Designing a minibinder for ribosomal protein bS16

The target is bS16, a protein of the small ribosomal subunit, from Planctomycetota. The sequence used may be just one domain of it.

Target: MVRIRLKRMGRRHRPFYRINAIDKRQQRDGRVLENLGWYDPIARDESKQVSLKVDRIKHWLSVGAQPSDTVADLLAKHDVIDPEKRAAQRRARVAGKIEKQEAERRAAEEKARADAEAQAKAAAEAAASAGGDAAAEEPGGDG

Starting binder, 78 residues: GLDEEYENKFKSMSDEEIREFLNSNPEFVFKILDEVDKLEEKGLNDKEIFEGLKEKFKDDEEVYKYVFAFAVMFLLPQ

Predicted structure:
């Protein structure tokens, strides 16, 4: 329900982001519950690129607020959340995506092989029955 | 207060200098951003947001100066 997201402001050549707790139940624009900080990606000093209300962020996380990927990475970089747990979470998600893609590819290969075998069997049966009966039409005409 | 003086001061500064000024007191920037979020929910444009910030913080002299730095950087045309 509650998410922590970046909200862009400033001119098109001066990106600047607010870090907001928002209520996703009001989907149109998401209702801003609280400003939690800001992120200035152009700042020359990396330590000045972000300013965080750490206690408020930890509060929202403790009640189940879900940070976006970009926010989670910022929080880990600045030790607001455990960087190793964040890295492990990212690794697990990548591994799960790879496993899902492999399962889908394997299932597609199994289906293609089964289809090819079914067609080969039907062709062999049609050829075998041509001497005794009229060849059965292939019922697997897709349709 | 010191509206014209502050506006001219920050307009003469580079973007980098304004950013360093804002970073000197991030708590003040947080107060400003809280009000910006409220004003945006009302559908106000950047000029109206600036006027709203001035009204909100007119009695908070420490934050008031930062309203102008913020506006020059993000709300006012160059």
């Amino acid at each position: 329900m509650v998410r922590i997201r970046l909200k862009r402001m400033g001119r098109r050549h001066r990106p600047f982001y607010r870090i907001n707790a928002i209520d996703k139940r009001q989907q149109r624009d998401g209702r801003v519950l609280e400003n939690l900080g800001w992120y200035d990606p152009i700042a020359r000093d990396e330590s000045k690129q972000v300013s965080l209300k750490v206690d408020r962020i930890k509060h929202w996380l403790s009640v189940g607020a879900q940070p976006s990927d970009t926010v989670a990475d910022l929080l880990a970089k600045h030790d607001v959340i455990d960087p190793e747990k964040r890295a492990a979470q990212r690794r697990a998600r990548v591994a799960g995506k790879i496993e899902k893609q492999e399962a889908e590819r394997r299932a597609a290969e199994e289906k293609a092989r089964a289809d090819a075998e079914a067609q080969a069997k039907a062709a062999a049966e049609a050829a075998a029955s041509a001497g005794g009966d009229a060849a059965a039409e292939e019922p697997g005409g897709d349709g | 207060g010191l509206d014209e003086e502050y506006e001219n001061k920050f307009k003469s500064m580079s973007d980098e200098e304004i950013r360093e000024f804002l970073n000197s007191n991030p708590e003040f920037v947080f107060k400003i951003l809280d009000e910006v979020d409220k004003l945006e929910e009302k559908g106000l444009n950047d000029k109206e947001i600036f006027e709203g910030l001035k009204e909100k913080f007119k009695d908070d002299e420490e934050v008031y100066k930062y309203v102008f730095a913020f506006a020059v950087m993000f709300l006012l045309p160059q």

The site spans several strands and their neighbouring loops. There the target offers nonpolar side chains (M9, F16, W38) among many basic ones (including K7, R14, R18 and K48) and the acidic D40. Every structure and binding outcome below is computed, and none has been measured. Each round mutates the binder, starting from the best design so far, and is judged against that design.

Round 1. F30E puts a glutamate in place of a helix 3 phenylalanine that rests on the target's G37, W38, S51 and K53. The mutation is predicted to be harmful and is dropped. No reliable bound arrangement emerges, probably because a charged group is a poor substitute for a ring covering this surface.

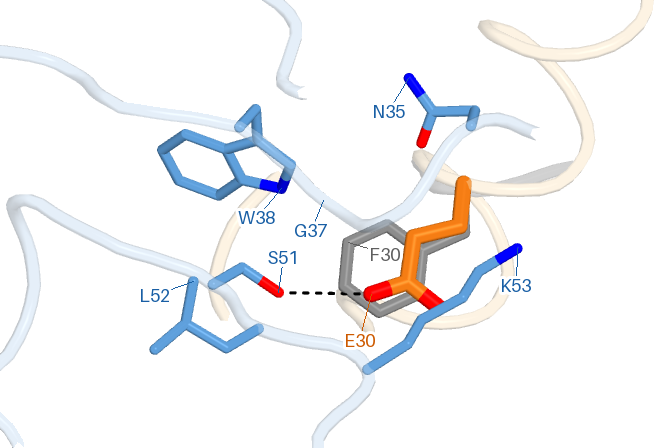
F30E beside target G37, W38, S51 and K53, with the old side chain gray, the new one orange and target residues blue. In every panel, a dashed line is a polar contact in that particular model; the discussion ignores those that don't recur across predictions.

Round 2. P26Y+E40K changes two helix 3 residues: P26 grazes the target's W38 and S51, and E40 forms salt bridges with its K7 and R18. The pair is predicted to be harmful, and the binder cannot be placed with confidence. Lysine may repel those basic partners, but this round cannot separate the two mutations.

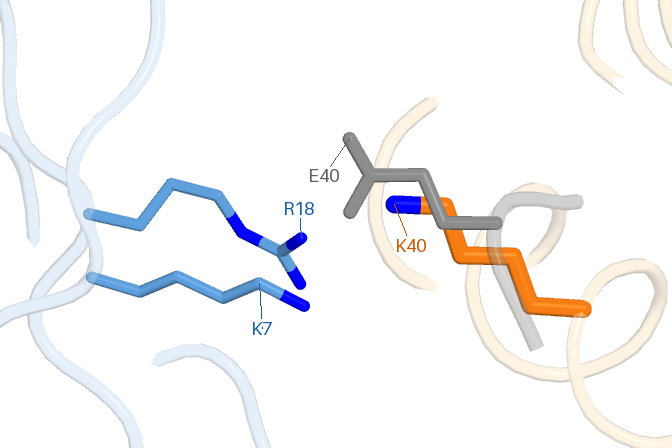
E40K with target K7 and R18.

Round 3. D34S replaces a helix 3 aspartate that only brushes the target's N35 and K53. This is predicted to be very helpful, and the variant becomes the best design so far. Serine touches the same two residues just as lightly, so the contacts do not explain the gain.

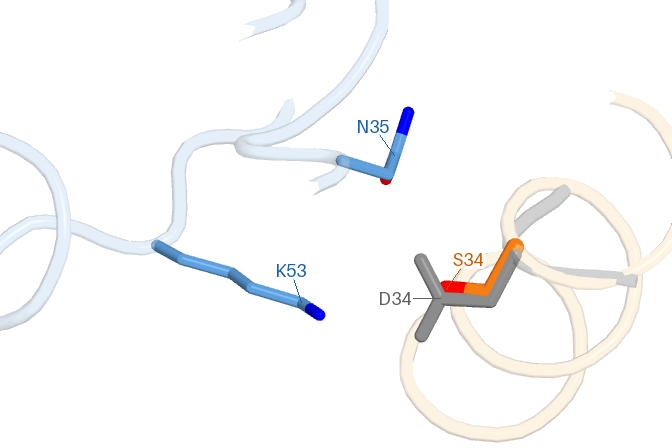
D34S with target N35 and K53.

Round 4. V29M lengthens a helix 3 side chain lying against the target's W38. Predicted to be harmless but no real improvement, it is not kept. Methionine reaches target F16 as well as W38. Elsewhere, binder E16 gains a hydrogen bond to the backbone of target R44, while binder R19 stops packing against target D40, so gains and losses may cancel.

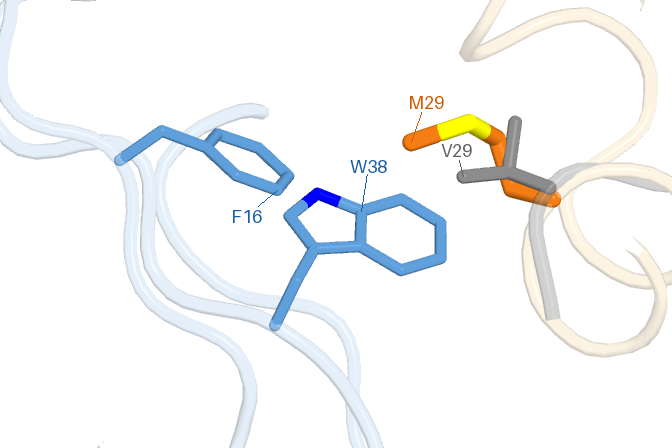
V29M with target F16 and W38.

Round 5. E20W+L33F alters E20 in helix 2, which pairs with the target's K48, and L33 in helix 3, which nestles among its F16, R18, N35 and W38. Together they are predicted to be very harmful. W20 finds no lasting partner, while F33 keeps leucine's neighbours and adds target M9. Binder D37 loses a hydrogen bond to target N20, hinting that the larger ring shifts the fit, though either mutation could be responsible.

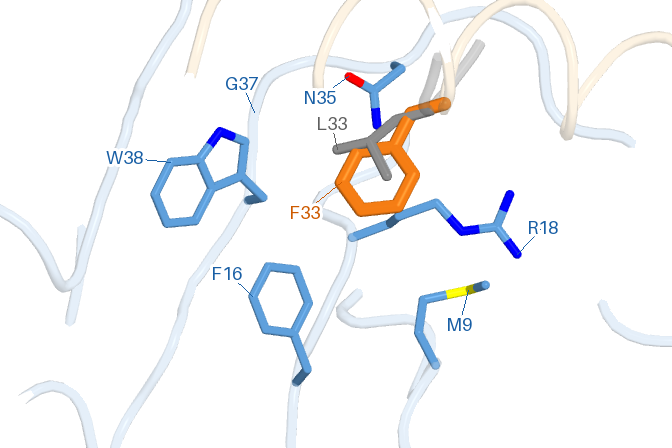
L33F among target M9, F16, R18, N35 and W38.

Round 6. In N23W+D37L, the helix 2 asparagine starts against the target's W38 and K48. The helix 3 aspartate has a salt bridge to target R18, a hydrogen bond to N20 and contact with V32. The combination is predicted to be strongly harmful. W23 spreads over target W38 and K48 through S51, but L37 merely lies against V32 and N35. The lost polar bonds may outweigh the added surface.

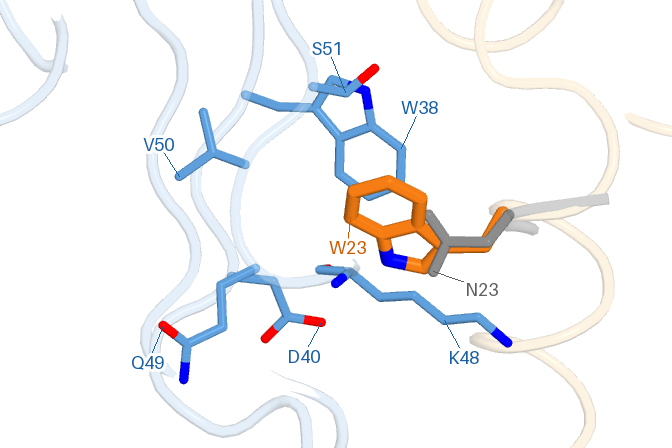
N23W with target W38, K48, Q49, V50 and S51.

Round 7. R19E reverses the charge of a helix 2 arginine that forms a salt bridge with the target's D40 and leans on I42 and A43. The reversal is predicted to be very harmful. E19 pairs with target R14, which loses its bridge to binder D15. It also sits close to the acidic D40, where repulsion probably replaces attraction.

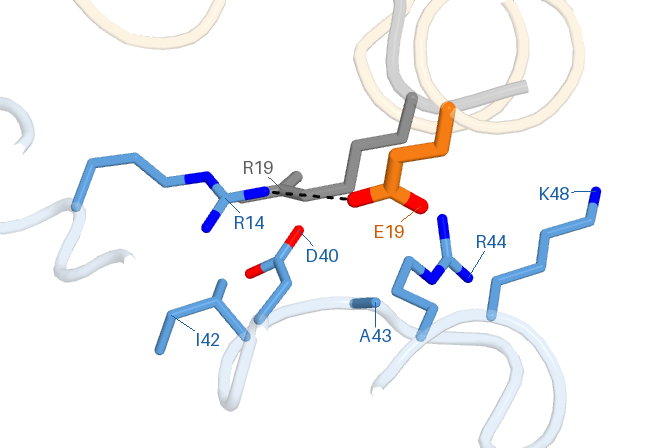
R19E with target R14, D40, I42 and A43.

Round 8. D37L, now alone, replaces the aspartate that engages the target's R18, N20 and V32. It is predicted to be very harmful, leaving no dependable model of the complex. Leucine cannot hydrogen-bond with R18 or N20, which is the likely cost and could also account for round 6.

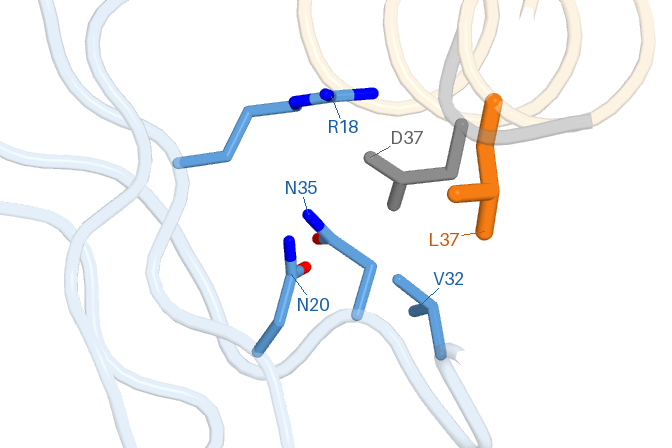
D37L with target R18, N20, V32 and N35.

Round 9. R19K keeps the positive charge of the arginine that meets the target's D40, I42 and A43. The swap is predicted to be strongly harmful. Lysine retains the salt bridge to D40 but loses the packing against all three residues. Charge alone seems insufficient here, and arginine's longer reach and flat guanidinium group may supply the fit.

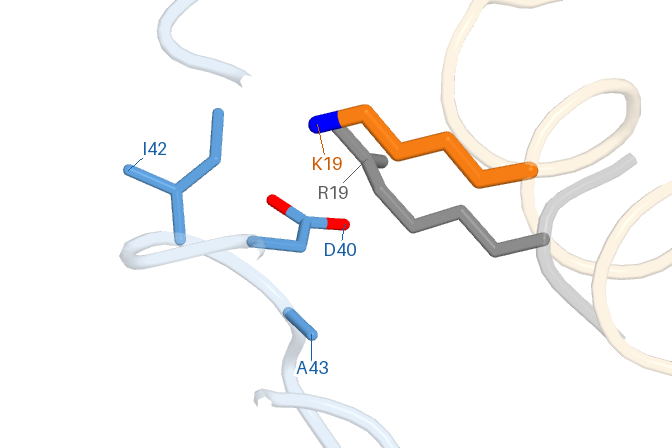
R19K with target D40, I42 and A43.

Round 10. N23E adds a negative charge where helix 2 touches the target's W38 and K48. The change is predicted to be harmful. Glutamate keeps both contacts without forming a salt bridge to K48. Meanwhile binder R19 leaves target I42 and approaches the like-charged R14, so the cost may come from disturbing a neighbour.

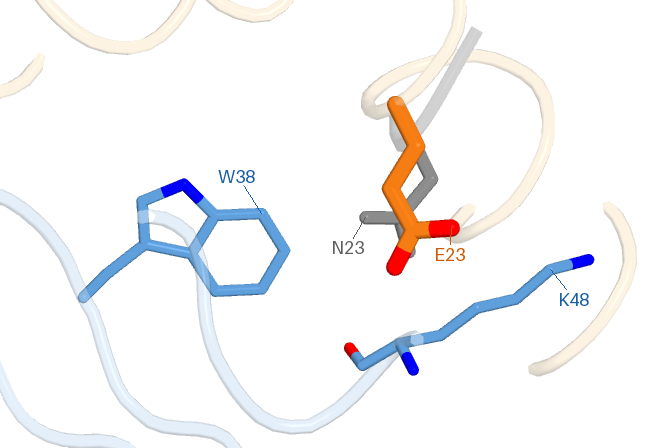
N23E with target W38 and K48.

Round 11. D15Y+S34D replaces the helix 2 aspartate paired with the target's R14 and restores aspartate at position 34, where serine skims target N35 and K53. These are predicted to be very harmful together. Y15 lies against R14 without a salt bridge, D34 gains one with K53, and binder D37 loses its hydrogen bond to target N20. Undoing round 3 probably contributes, despite the new charge pair.

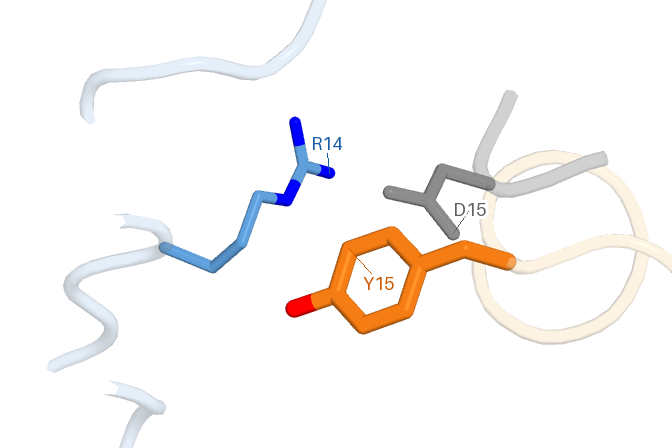
D15Y with target R14.

Round 12. P26Y, this time alone, puts a large ring in place of the helix 3 proline that lightly meets the target's S51. It is predicted to be very harmful, and the binder's placement becomes uncertain. Tyrosine may not fit, or proline's constrained backbone may help shape the helix. Round 2 therefore cannot be blamed simply on its charge reversal.

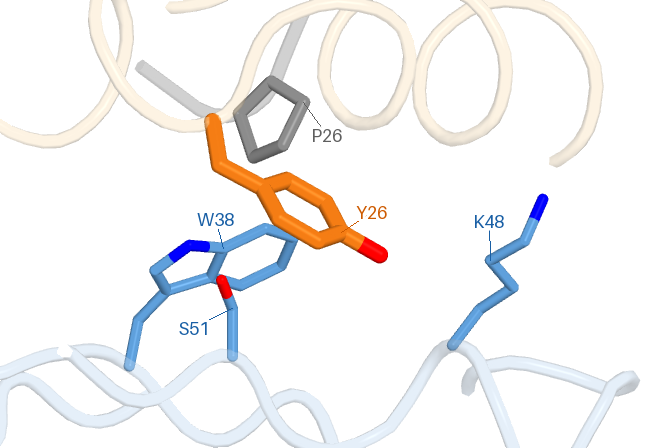
P26Y with target W38, K48 and S51.

Round 13. D15W+E40W substitutes tryptophan for two acids, D15 paired with the target's R14 and E40 with its K7 and R18. The double mutation is predicted to be severely harmful, with no convincing bound structure. Lost salt bridges and added bulk are both plausible causes, at either position.

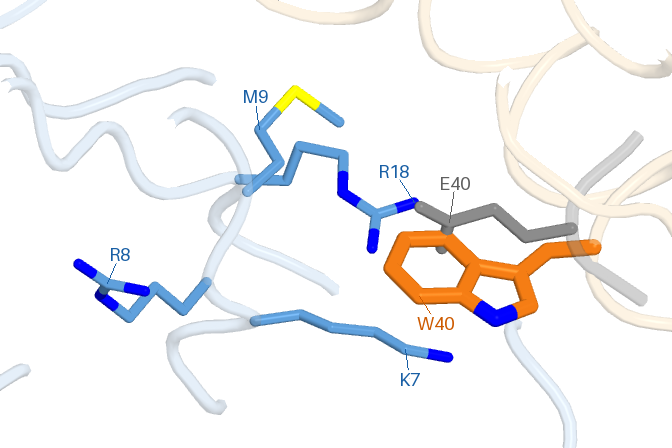
E40W with target K7, R8, M9 and R18.

Round 14. V36I adds one carbon to a helix 3 valine that contacts the target's R18. The addition is predicted to be helpful, and it joins D34S in the best design so far. Isoleucine keeps R18 and reaches target M9, although binder L75 loses a backbone hydrogen bond to target R11. The extra carbon probably fills a little space while preserving valine's branched shape.

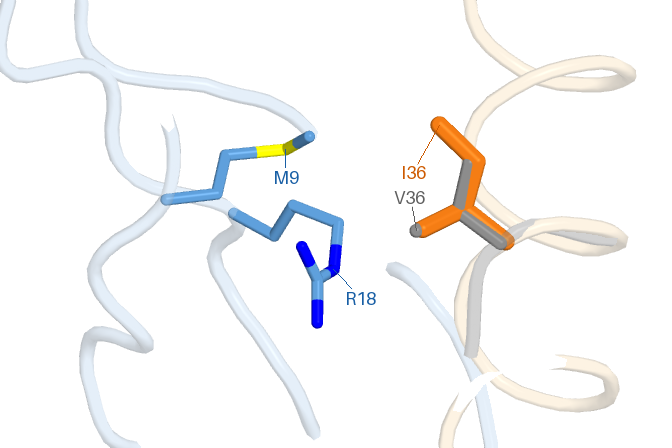
V36I with target M9 and R18.

Round 15. E16A+P77I shortens a helix 2 glutamate lying along the target's R44 and replaces a proline in the binder's tail that grazes target R11. This pairing is predicted to be very harmful. Neither new residue holds a contact, and binder P26 comes away from target W38. Losing the R44 contact or loosening the tail could each be the cause.

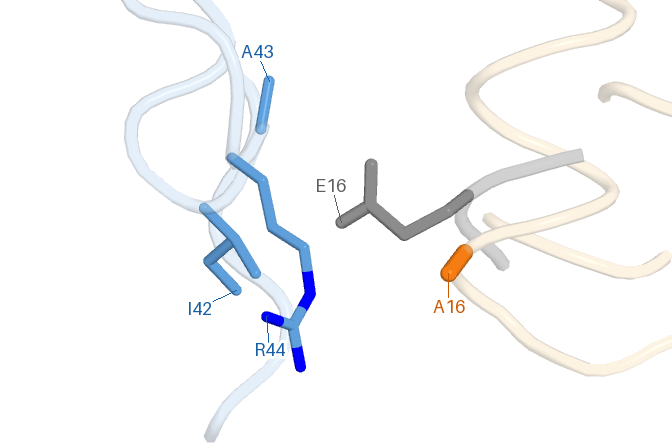
E16A with target I42, A43 and R44.

Round 16. E20P changes a helix 2 glutamate that by now has only a glancing contact with the target's K48. Proline is predicted to be harmful here. It has no stable partner, binder R19 loses packing against target D40 and I42, and binder N23 leaves K48. Proline lacks the backbone NH used in helical hydrogen bonds, so it probably distorts the helix carrying those residues.

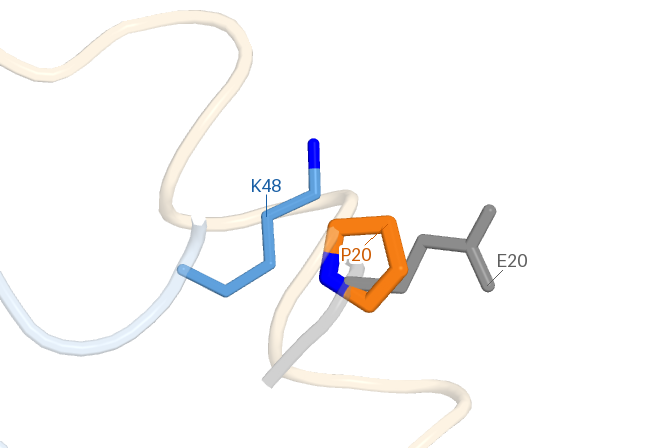
E20P with target K48.

Round 17. E40M exchanges the glutamate bridging the target's K7 and R18 for an uncharged, flexible side chain. The exchange is predicted to be harmful. Methionine settles against target M9 and R18, but both salt bridges are gone, as are some contacts of binder R19 and M73. Nonpolar packing apparently does not repay the lost charge pairing.

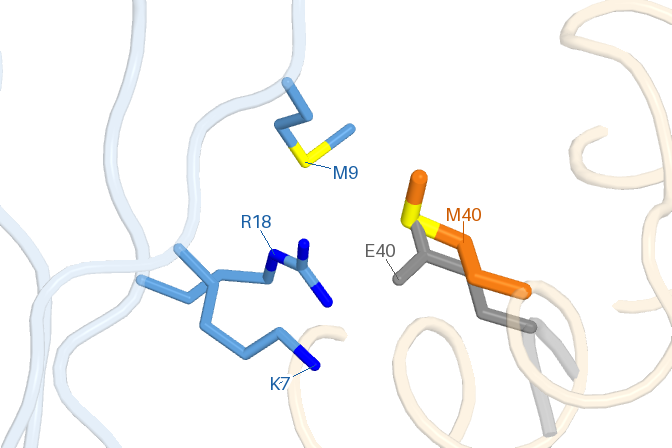
E40M with target K7, M9 and R18.

Round 18. E40N+F70T changes that same partner of target K7 and R18, along with a helix 5 phenylalanine resting on target M9 and F16. The two are predicted to be very harmful. N40 scarcely reaches R18, and T70 makes no persistent contact. Both side chains seem too short for their former roles, though their shares of the loss are unknown.

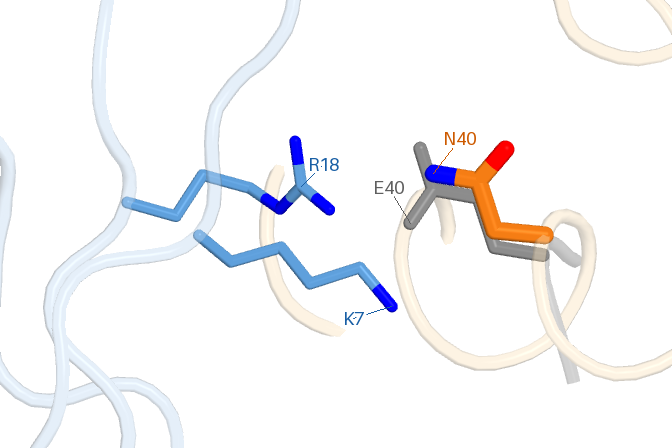
E40N with target K7 and R18.

Round 19. N23Y+D37N changes the helix 2 asparagine, now touching the target's K48, and the helix 3 aspartate that meets its R18, N20 and V32. The pair is predicted to be helpful, and both mutations are kept. Y23 contacts target F16, W38, D40 and K48 and hydrogen-bonds to D40. N37 gives up the salt bridge but, unlike leucine, hydrogen-bonds to R18 and N20. Binder I36 loses its contact with target M9. Broader packing with preserved polar bonds may explain the gain, but neither mutation is tested alone.

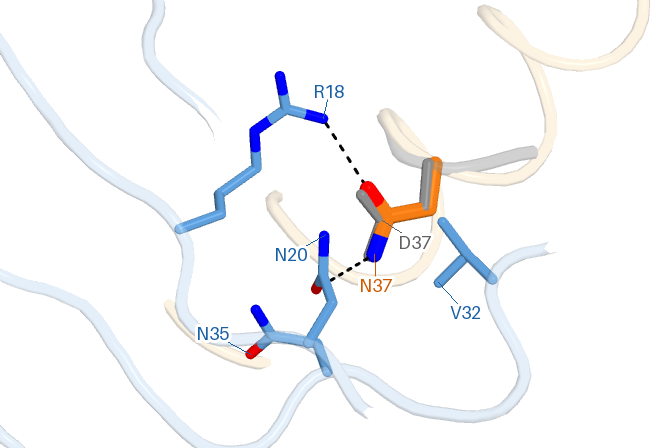
D37N with target R18, N20, V32 and N35.

The best design overall is N23Y+D34S+V36I+D37N. It is predicted to bind much better than the starting design, and its interface is modelled with confidence.

Final binder: GLDEEYENKFKSMSDEEIREFLYSNPEFVFKILSEINKLEEKGLNDKEIFEGLKEKFKDDEEVYKYVFAFAVMFLLPQ

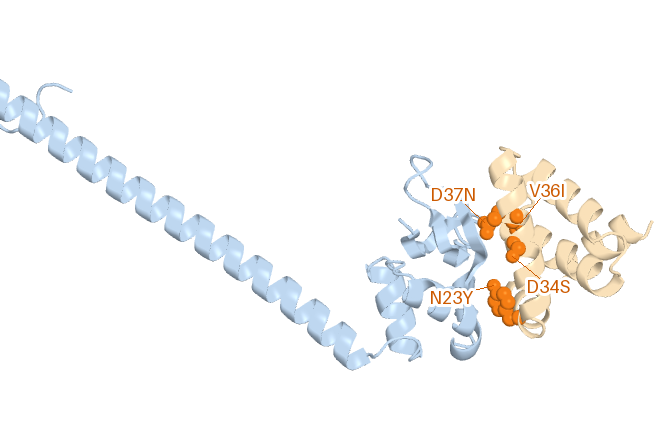
The final complex, with the target pale blue, the binder pale orange and the side chains that differ from the start as orange spheres.

The predictions favor a binder that covers the target's M9, F16 and W38 with nonpolar side chains, here V29, F30, L33, F70 and F74, with isoleucine preferred to valine nearby at 36. Tyrosine at 23, which offers both a ring and a hydrogen bond to target D40, is favored in company with asparagine at 37. Serine is preferred to aspartate at 34, for reasons the contacts do not reveal.

Around that patch, the predictions favor specific polar partners: arginine at 19 for target D40, glutamate at 40 for target K7 and R18, and a small hydrogen-bonding side chain at 37 for target R18 and N20. Binder D15 and E16, facing target R14 and R44, also seem worth keeping, though that evidence comes only from double mutations. The changes they disfavor are an acid at 19, 23 or 30, lysine at 19, leucine at 37, methionine at 40, proline at 20 within helix 2, and tyrosine in place of the proline at 26.